An exposed tryptophan, just ahead of the active-site cysteine pair, is the most distinctive residue of this site on thiol reductase thioredoxin from Bacillales. The binder is a 91-residue minibinder that meets the target with its first and third helices. All structures and binding outcomes here are computed predictions, and none is measured in an experiment.

Target sequence: MTTSTRIESRDSFKETIQTETPVAVEFSAGWCPDCRRLDMFMDDVLNHFDNLPLHKVDTEQLPDITSEQEVMGIPSILVFQNGEKIGHLHSADAKTPDQVSEFFSKYY

Starting binder sequence: RKEEIMMEYLNLWDRESNTTADQLYRALENKELPREPSLKSWRKLIRFLEEVEEEEEDEEIREFAREIKEGVRKFIRWVRRMWRMLKRRLR

Predicted complex (target, then binder):
Amino acid sequence: MTTSTRIESRDSFKETIQTETPVAVEFSAGWCPDCRRLDMFMDDVLNHFDNLPLHKVDTEQLPDITSEQEVMGIPSILVFQNGEKIGHLHSADAKTPDQVSEFFSKYY
Amino acid sequence: RKEEIMMEYLNLWDRESNTTADQLYRALENKELPREPSLKSWRKLIRFLEEVEEEEEDEEIREFAREIKEGVRKFIRWVRRMWRMLKRRLR
């Protein structure tokens, strides 16, 4: 069972990242082929991590948040805790289910 | 014909999108502004798609070419936005 939700505003982003437990945020866009590829296998990855809270940001909808978080390629997966970025998976390292699973295992 | 268009886009994406991202991440990591990322290959793809739009009689193929062209333009804008942000921050 996945728990992904879409973040559509700066206020919602700020609220989402203020949790004591780690929260994951995927930065992506519909025009991005790698982002679509990631979406195709993300459910399989999430099944290994019972109840991992994954959220999504559309970089076209929230470009200022995207640049503030230093996302230089998409897709990227960032992990936050208490409002701080504690993990950042670059797009070049988010190509396979194993790569993404290994990243998540650092936090879950 | 749609397959040909899609293969051109995917091959370019696979070849160049992560190279461009790596340049920008290295600039942040090293606190050094690199050369502006080249968008030449992406502009060539746009020209190819414009030729498809002019030459193809099949409206579905023309619409598909327009759709891919829009995606490429969004990628170009995104690269330029990130580059401008880096210029401000690292200067």

On binder helix 1, Y9, L10, W13 and D14 face the target stretch from W31 to R37. Farther along, binder N18 meets target S91 and A92, while binder L24, Y25 and L28 lie by the target loop holding E70 and M72. Helix 3 runs past target W31, S67 and M72 and reaches target E70. Each variant is made from the best design so far, initially this starting sequence, and compared with it.

W13I+K74V changes one binder residue on each interface helix and is expected to hurt badly. In the starting design, binder W13 lies against target W31, C32, P33 and D34 and hydrogen bonds to D34, while binder K74 rests on target W31. The variant cannot be placed reliably on the target, so its new contacts are unknown. Both replacements put shorter, beta-branched side chains into helices, and this pair alone cannot assign the loss to either.

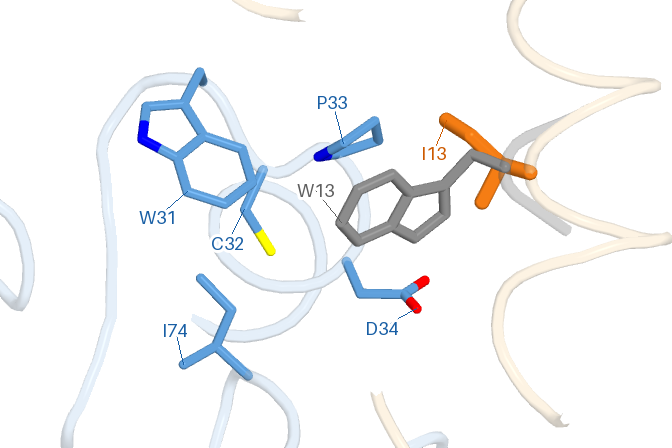
W13I is overlaid on the earlier pose near target W31, C32, P33 and D34, with the old side chain in gray, the new one in orange and target residues in blue. Each close-up shows one of several predicted models, with close polar atoms joined by dashes; the description keeps to bonds found in a majority of the models.

N18L, on binder helix 1, underperforms in silico. The asparagine hydrogen bonds to target S91 and touches target A92, whereas leucine keeps only the A92 contact. Binder Y25 also loses its hydrogen bonds to target S76, H88 and the M72 backbone. A bulkier nonpolar group at position 18 may shift the helix enough to disturb polar contacts two turns away.

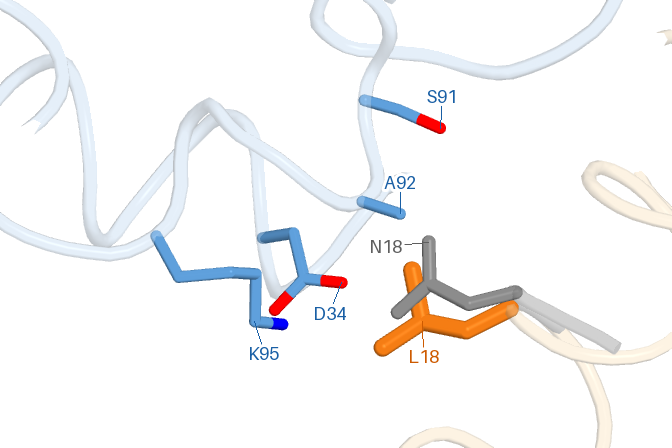
Binder N18L is shown beside target D34, S91, A92 and K95.

With W13I alone, the design is expected to be a much weaker binder. It again has no dependable pose, although binder K74 is intact, so replacing the tryptophan is enough to cause the loss. Isoleucine is hydrophobic, but it has neither the broad ring that covers target W31 through D34 nor the ring NH that can donate a hydrogen bond to D34.

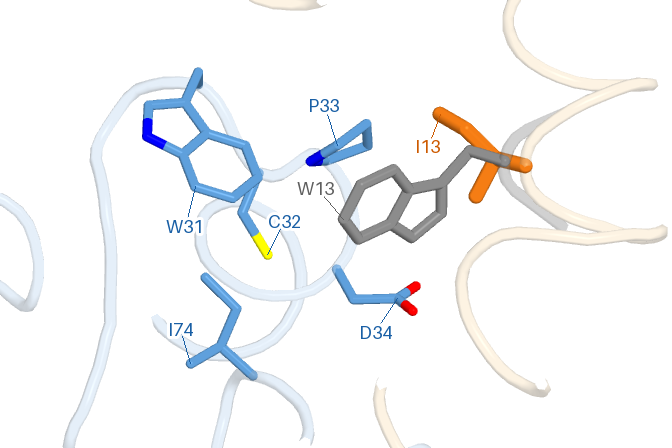
Binder W13I is laid onto the earlier pose among target W31, C32, P33, D34 and I74.

F75D+R89M, both on binder helix 3, underperforms by a wide margin in silico. Before the change, binder F75 sits against target W31 and binder R89 forms a salt bridge with target E70. Afterward, the placement is too uncertain to read contacts from. Aspartate brings a charge to an aromatic contact and methionine cannot make the salt bridge, so either or both could be responsible.

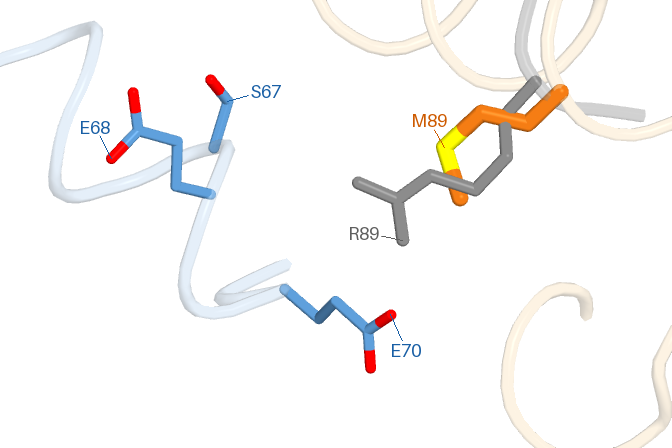
Binder R89M is overlaid on the earlier pose next to target S67, E68 and E70.

L39F, in a binder loop, is expected to make little difference. Neither side chain stays in contact with the target, which probably explains the tolerance. Elsewhere, binder N18 trades its contacts with target S91 and A92 for a hydrogen bond to target K95. The replacement is not carried forward.

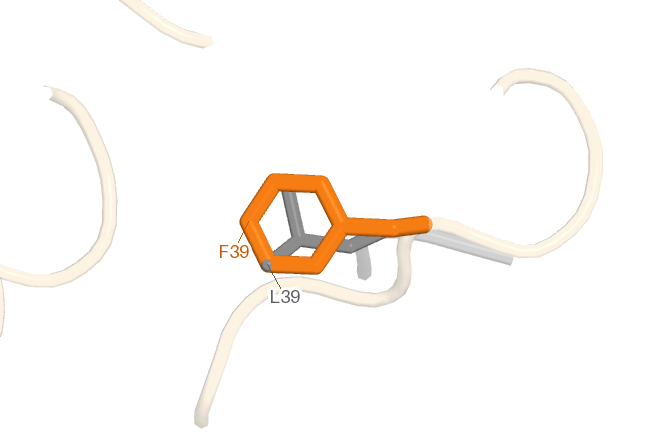
Binder L39F is shown with no target residue near enough to draw.

W13T returns to binder helix 1 and is expected to hurt severely. As with isoleucine, no reliable bound arrangement emerges. Threonine can donate a hydrogen bond, but it is probably too short to stand in for tryptophan at target D34 or to cover target P33. Polar and nonpolar replacements fare alike, suggesting a need for the large ring, though both are also beta-branched and may suit the helix less well.

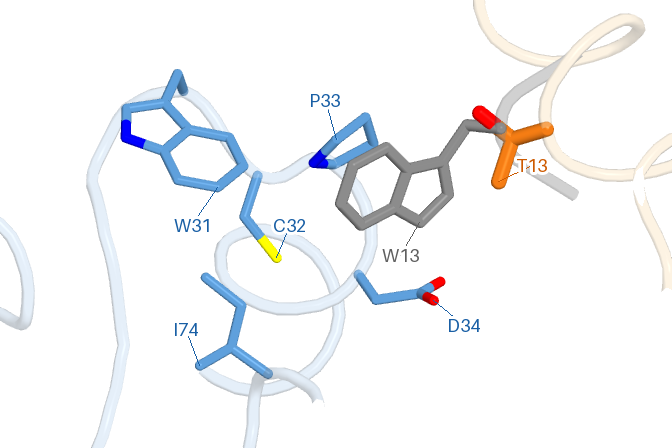
Binder W13T is superimposed on the earlier pose by target W31, C32, P33, D34 and I74.

The variant L28P+M85R is expected to be a far weaker binder. Originally, binder L28 on helix 1 touches target E70, and binder M85 on helix 3 lies against target S67 and M72. The new contacts cannot be determined because the pose is uncertain. Proline may distort helix 1, and arginine brings a charge toward a nonpolar methionine, but their effects are not separated.

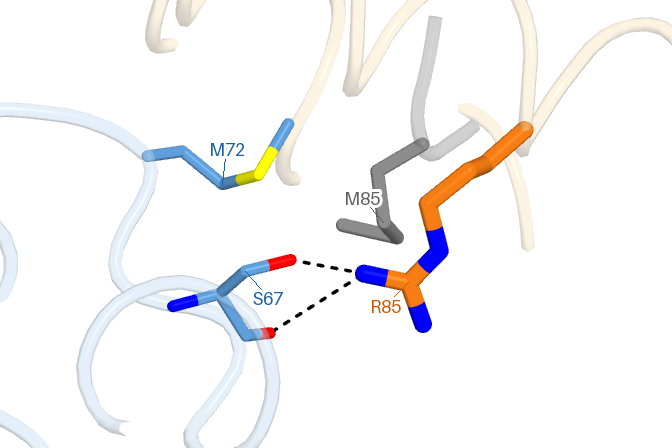
Binder M85R appears with target S67 and M72.

Y25W+M82W puts a tryptophan on each interface helix and is expected to hurt. Binder Y25 contacts target M72 and H90 and hydrogen bonds to target S76, H88 and the M72 backbone. Binder W25 touches target M72, H88 and H90 but makes none of those bonds. Binder W82 retains the methionine's contacts with target S67 and M72 and adds E70 and V71. Meanwhile, binder N18 leaves target S91 and A92, and binder R81 leaves target P63. The added bulk apparently does not repay what the pair gives up.

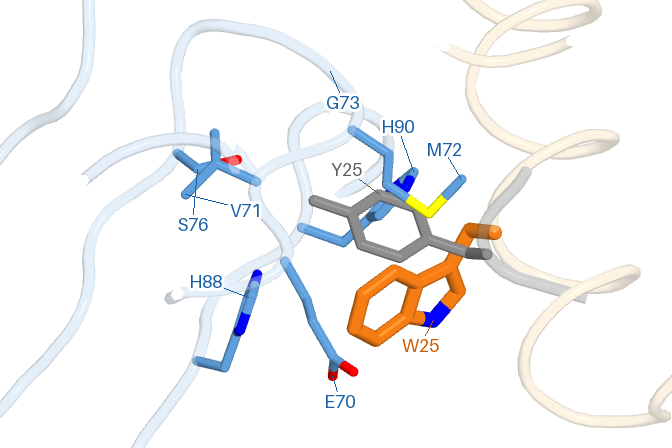
Binder Y25W is shown among target residues including M72, S76, H88 and H90.

In silico, D14E+R81A underperforms the starting design. On helix 1, binder D14 forms a salt bridge with target R37 while sitting near the like charge of target D34. Glutamate stays near D34 but loses the bridge, and alanine at binder position 81 no longer reaches target P63. Binder N18 also loses target S91 and A92, and binder Y25 its bond to the target M72 backbone. Either replacement may carry the cost, but keeping a charge evidently does not guarantee keeping its partner.

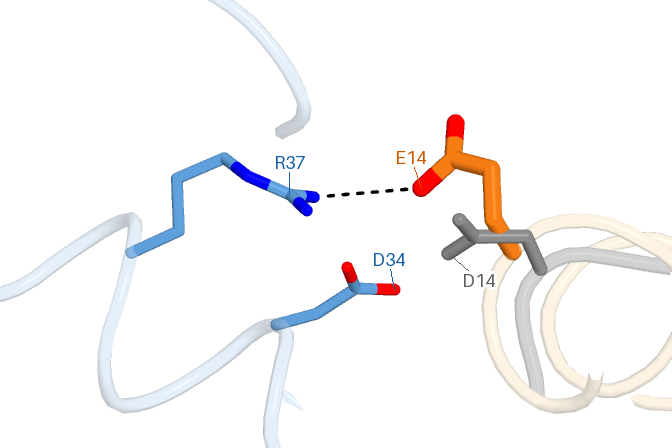
Binder D14E is drawn with target D34 and R37.

W78F, on binder helix 3, is expected to help greatly. The tryptophan contacts target W31, M72 and G73. Phenylalanine keeps these and also reaches target T59 and I74, although binder Y25 loses its hydrogen bond to target S76. One reading is that the smaller, wholly nonpolar ring settles more comfortably between target W31 and the neighboring loop. W78F is carried forward in the best design so far.

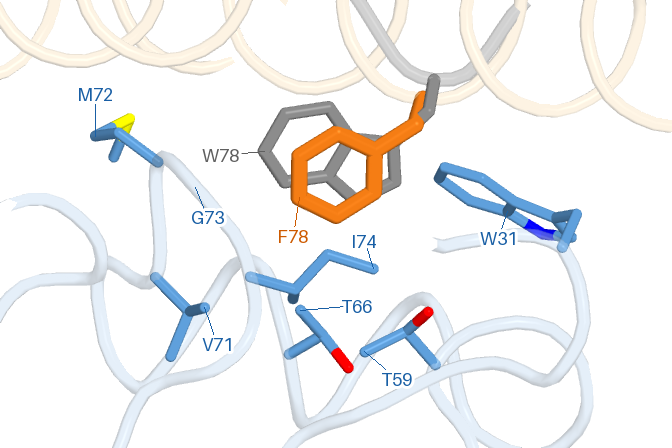
Binder W78F is surrounded by target W31, T59, T66, V71, M72, G73 and I74.

On this background, N18G performs about the same in silico. Glycine gives up the hydrogen bond to target S91 and the contact with target A92, so these seem to contribute little. The earlier cost of leucine at binder position 18 therefore more likely comes from what leucine adds than from the missing amide, although the backgrounds differ. Binder N18 stays.

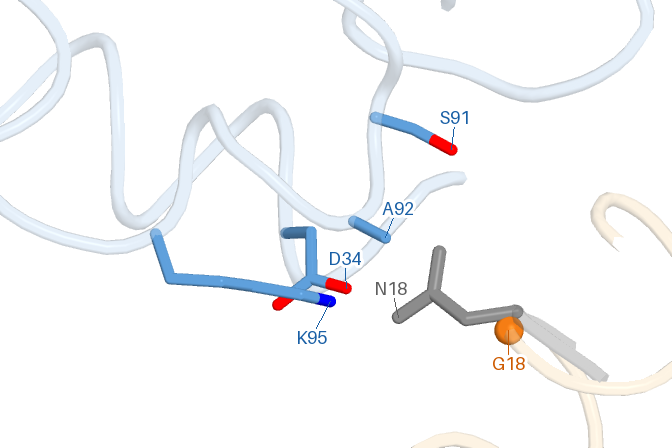
Binder N18G is shown near target D34, S91, A92 and K95.

L10I+R89P is expected to be a weaker binder than the best design so far. Isoleucine at binder position 10 touches target P33 just as leucine does. Proline near the end of helix 3 removes the salt bridge to target E70, while binder M85 gains a contact with target M72. The lost charge pair and proline's poor fit in helices are plausible causes, but a cost from isoleucine cannot be excluded.

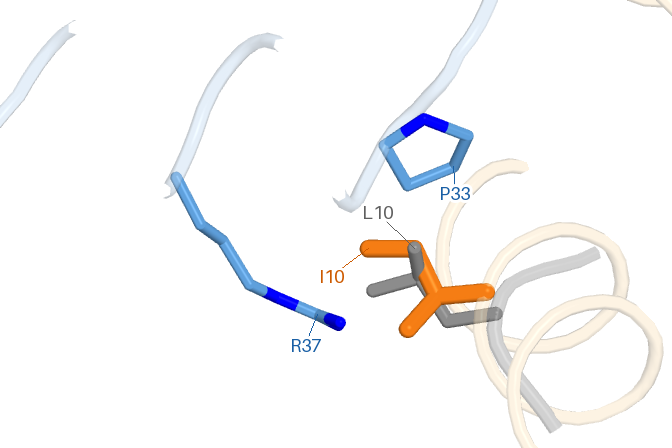
Binder L10I appears beside target P33 and R37.

L28M, on binder helix 1, is expected to hurt. Leucine rests against target E70, and methionine keeps that contact while also reaching target M72. The contacts do not explain the decline, and touching more of the target is evidently no assurance of a better prediction.

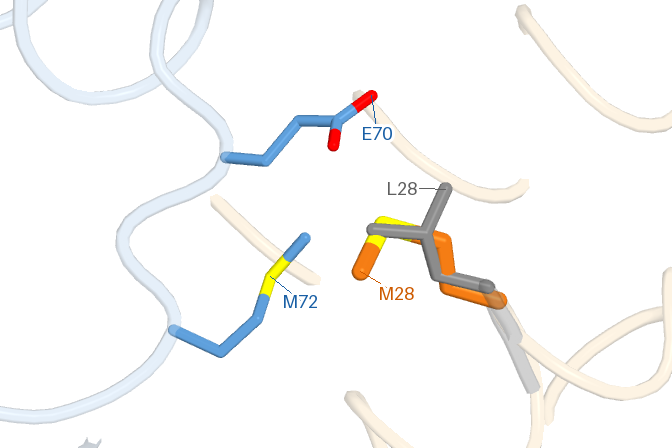
Binder L28M is drawn next to target E70 and M72.

M7Q+L10E makes two positions on binder helix 1 more polar and outperforms the best design so far in silico. Position 7 has no lasting target contact with either side chain. Binder E10 preserves leucine's contact with target P33 and adds a salt bridge to target R37, and binder N18 now also rests against target S91. Glutamate seems suited to this spot, since its methylene groups can lie on the proline while its carboxylate meets the arginine. That is a likely source of the gain, but neither replacement is tested alone. Both are carried forward alongside W78F.

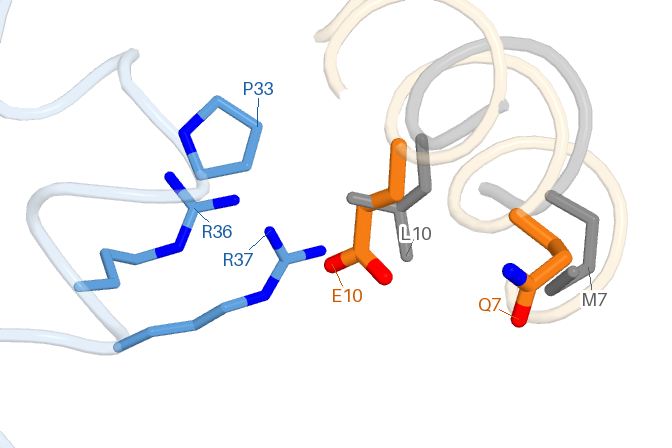
Binder L10E and M7Q are shown with target P33, R36 and R37.

F78W restores the original residue on binder helix 3 and underperforms heavily in silico. This time tryptophan touches everything phenylalanine does, namely target W31, T59, M72, G73 and I74, and adds target V71. Binder R89 gains a hydrogen bond to the target S67 backbone, and binder N18 loses its packing against target S91. The preference for phenylalanine thus holds in both backgrounds, yet reaching T59 and I74 cannot by itself explain it. The smaller ring's shape may matter more than which residues it touches. Binder F78 stays.

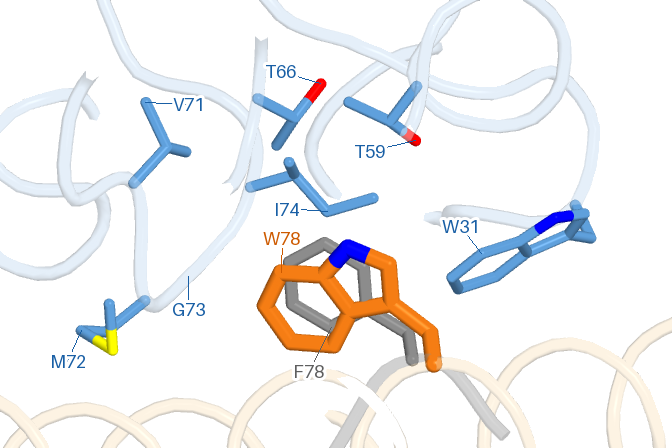
Binder F78W is shown among target W31, T59, T66, V71, M72, G73 and I74.

With D14V+R81M, the design is expected to be a much weaker binder. Valine at binder position 14 only grazes target R37, so the salt bridge disappears along with the like-charge approach to target D34. Methionine at binder position 81 maintains the contact with target P63. Both variants that lose the D14 bridge decline, which suggests it is valuable, but both also replace binder R81, so the cause remains open.

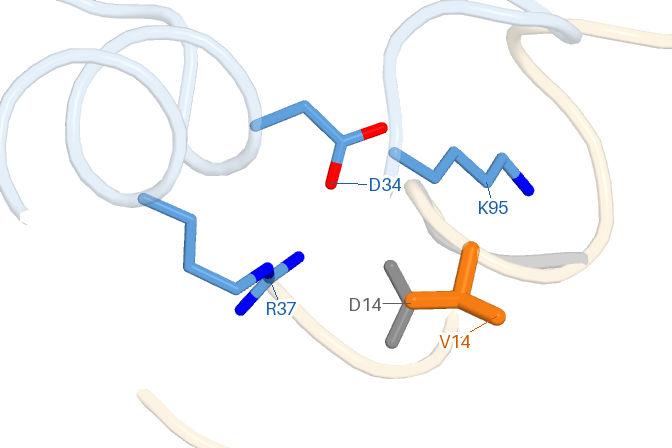
Binder D14V appears with target D34, R37 and K95.

K74T+R89P, both on binder helix 3, is expected to hurt substantially. Binder K74 touches target W31 and E60 in the best design so far, and threonine does too. Proline again removes the salt bridge to target E70. Elsewhere, binder R81 gains a bridge to target E60 and binder N18 packs less against target S91. The drop is larger than for L10I+R89P, hinting that threonine has its own cost, though the backgrounds differ and neither replacement is isolated.

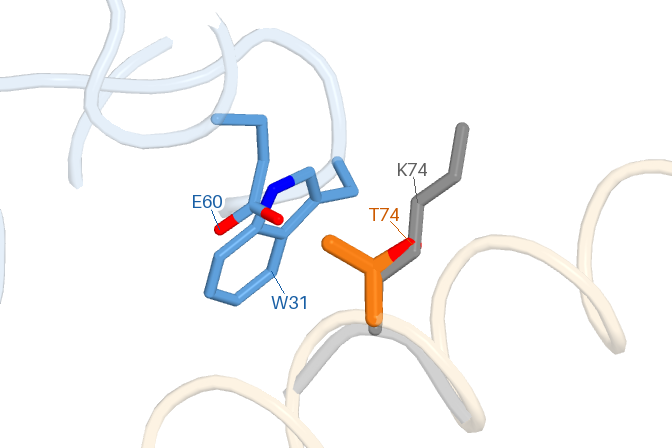
Binder K74T is drawn beside target W31 and E60.

L24V shortens a side chain on binder helix 1 and underperforms sharply in silico. Both leucine and valine touch target M72. Binder N18 swaps target S91 and A92 for a hydrogen bond to target K95, and binder M85 gains target M72. A similar N18 swap is harmless with L39F, so these contacts do not account for so large a loss. Valine may fill the space less well or favor the helix less than leucine.

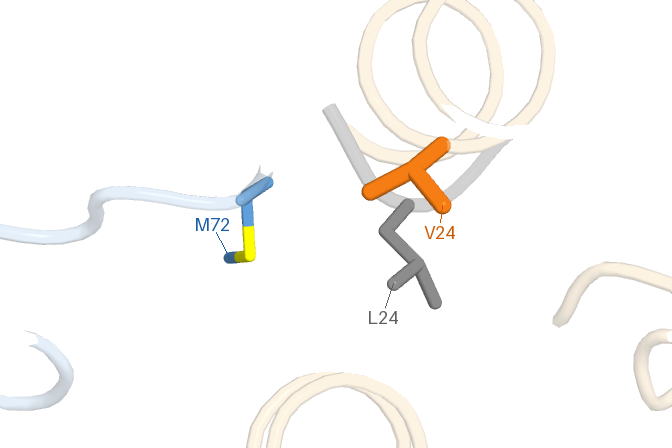
Binder L24V is shown against target M72.

The best design overall is M7Q+L10E+W78F, which is expected to be a far stronger binder than the starting design and has a confidently predicted interface.

Final binder sequence: RKEEIMQEYENLWDRESNTTADQLYRALENKELPREPSLKSWRKLIRFLEEVEEEEEDEEIREFAREIKEGVRKFIRFVRRMWRMLKRRLR

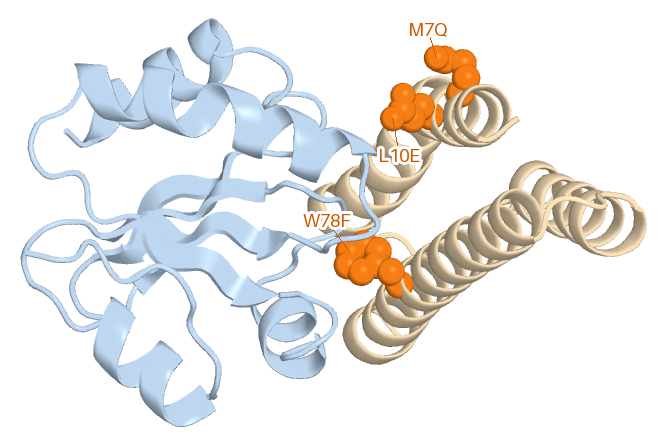
The whole final complex has the target in pale blue and the binder in pale orange, with the side chains changed by M7Q, L10E and W78F as orange spheres.

The predictions favor a binder that surrounds target W31 and the M72 loop with aromatic side chains of suitable size. The clearest evidence is for tryptophan at binder position 13, covering target W31 through D34 and hydrogen bonding to D34, and for phenylalanine over tryptophan at binder position 78. Leucine is preferred to valine at binder position 24, against target M72, and to methionine at binder position 28, against target E70.

Paired replacements give less direct support to binder F75 and K74 beside target W31, and to binder Y25 with its hydrogen bonds to target H88 and the M72 backbone. They also point toward complementary charges, with binder E10 and D14 facing target R37 and binder R89 facing target E70. Binder position 39 tolerates phenylalanine, and position 18 tolerates glycine but not leucine. The predictions disfavor small beta-branched residues at binder position 13 and, less certainly, prolines in the interface helices, new charges at binder positions 75 and 85, and extra bulk that displaces hydrogen bonds.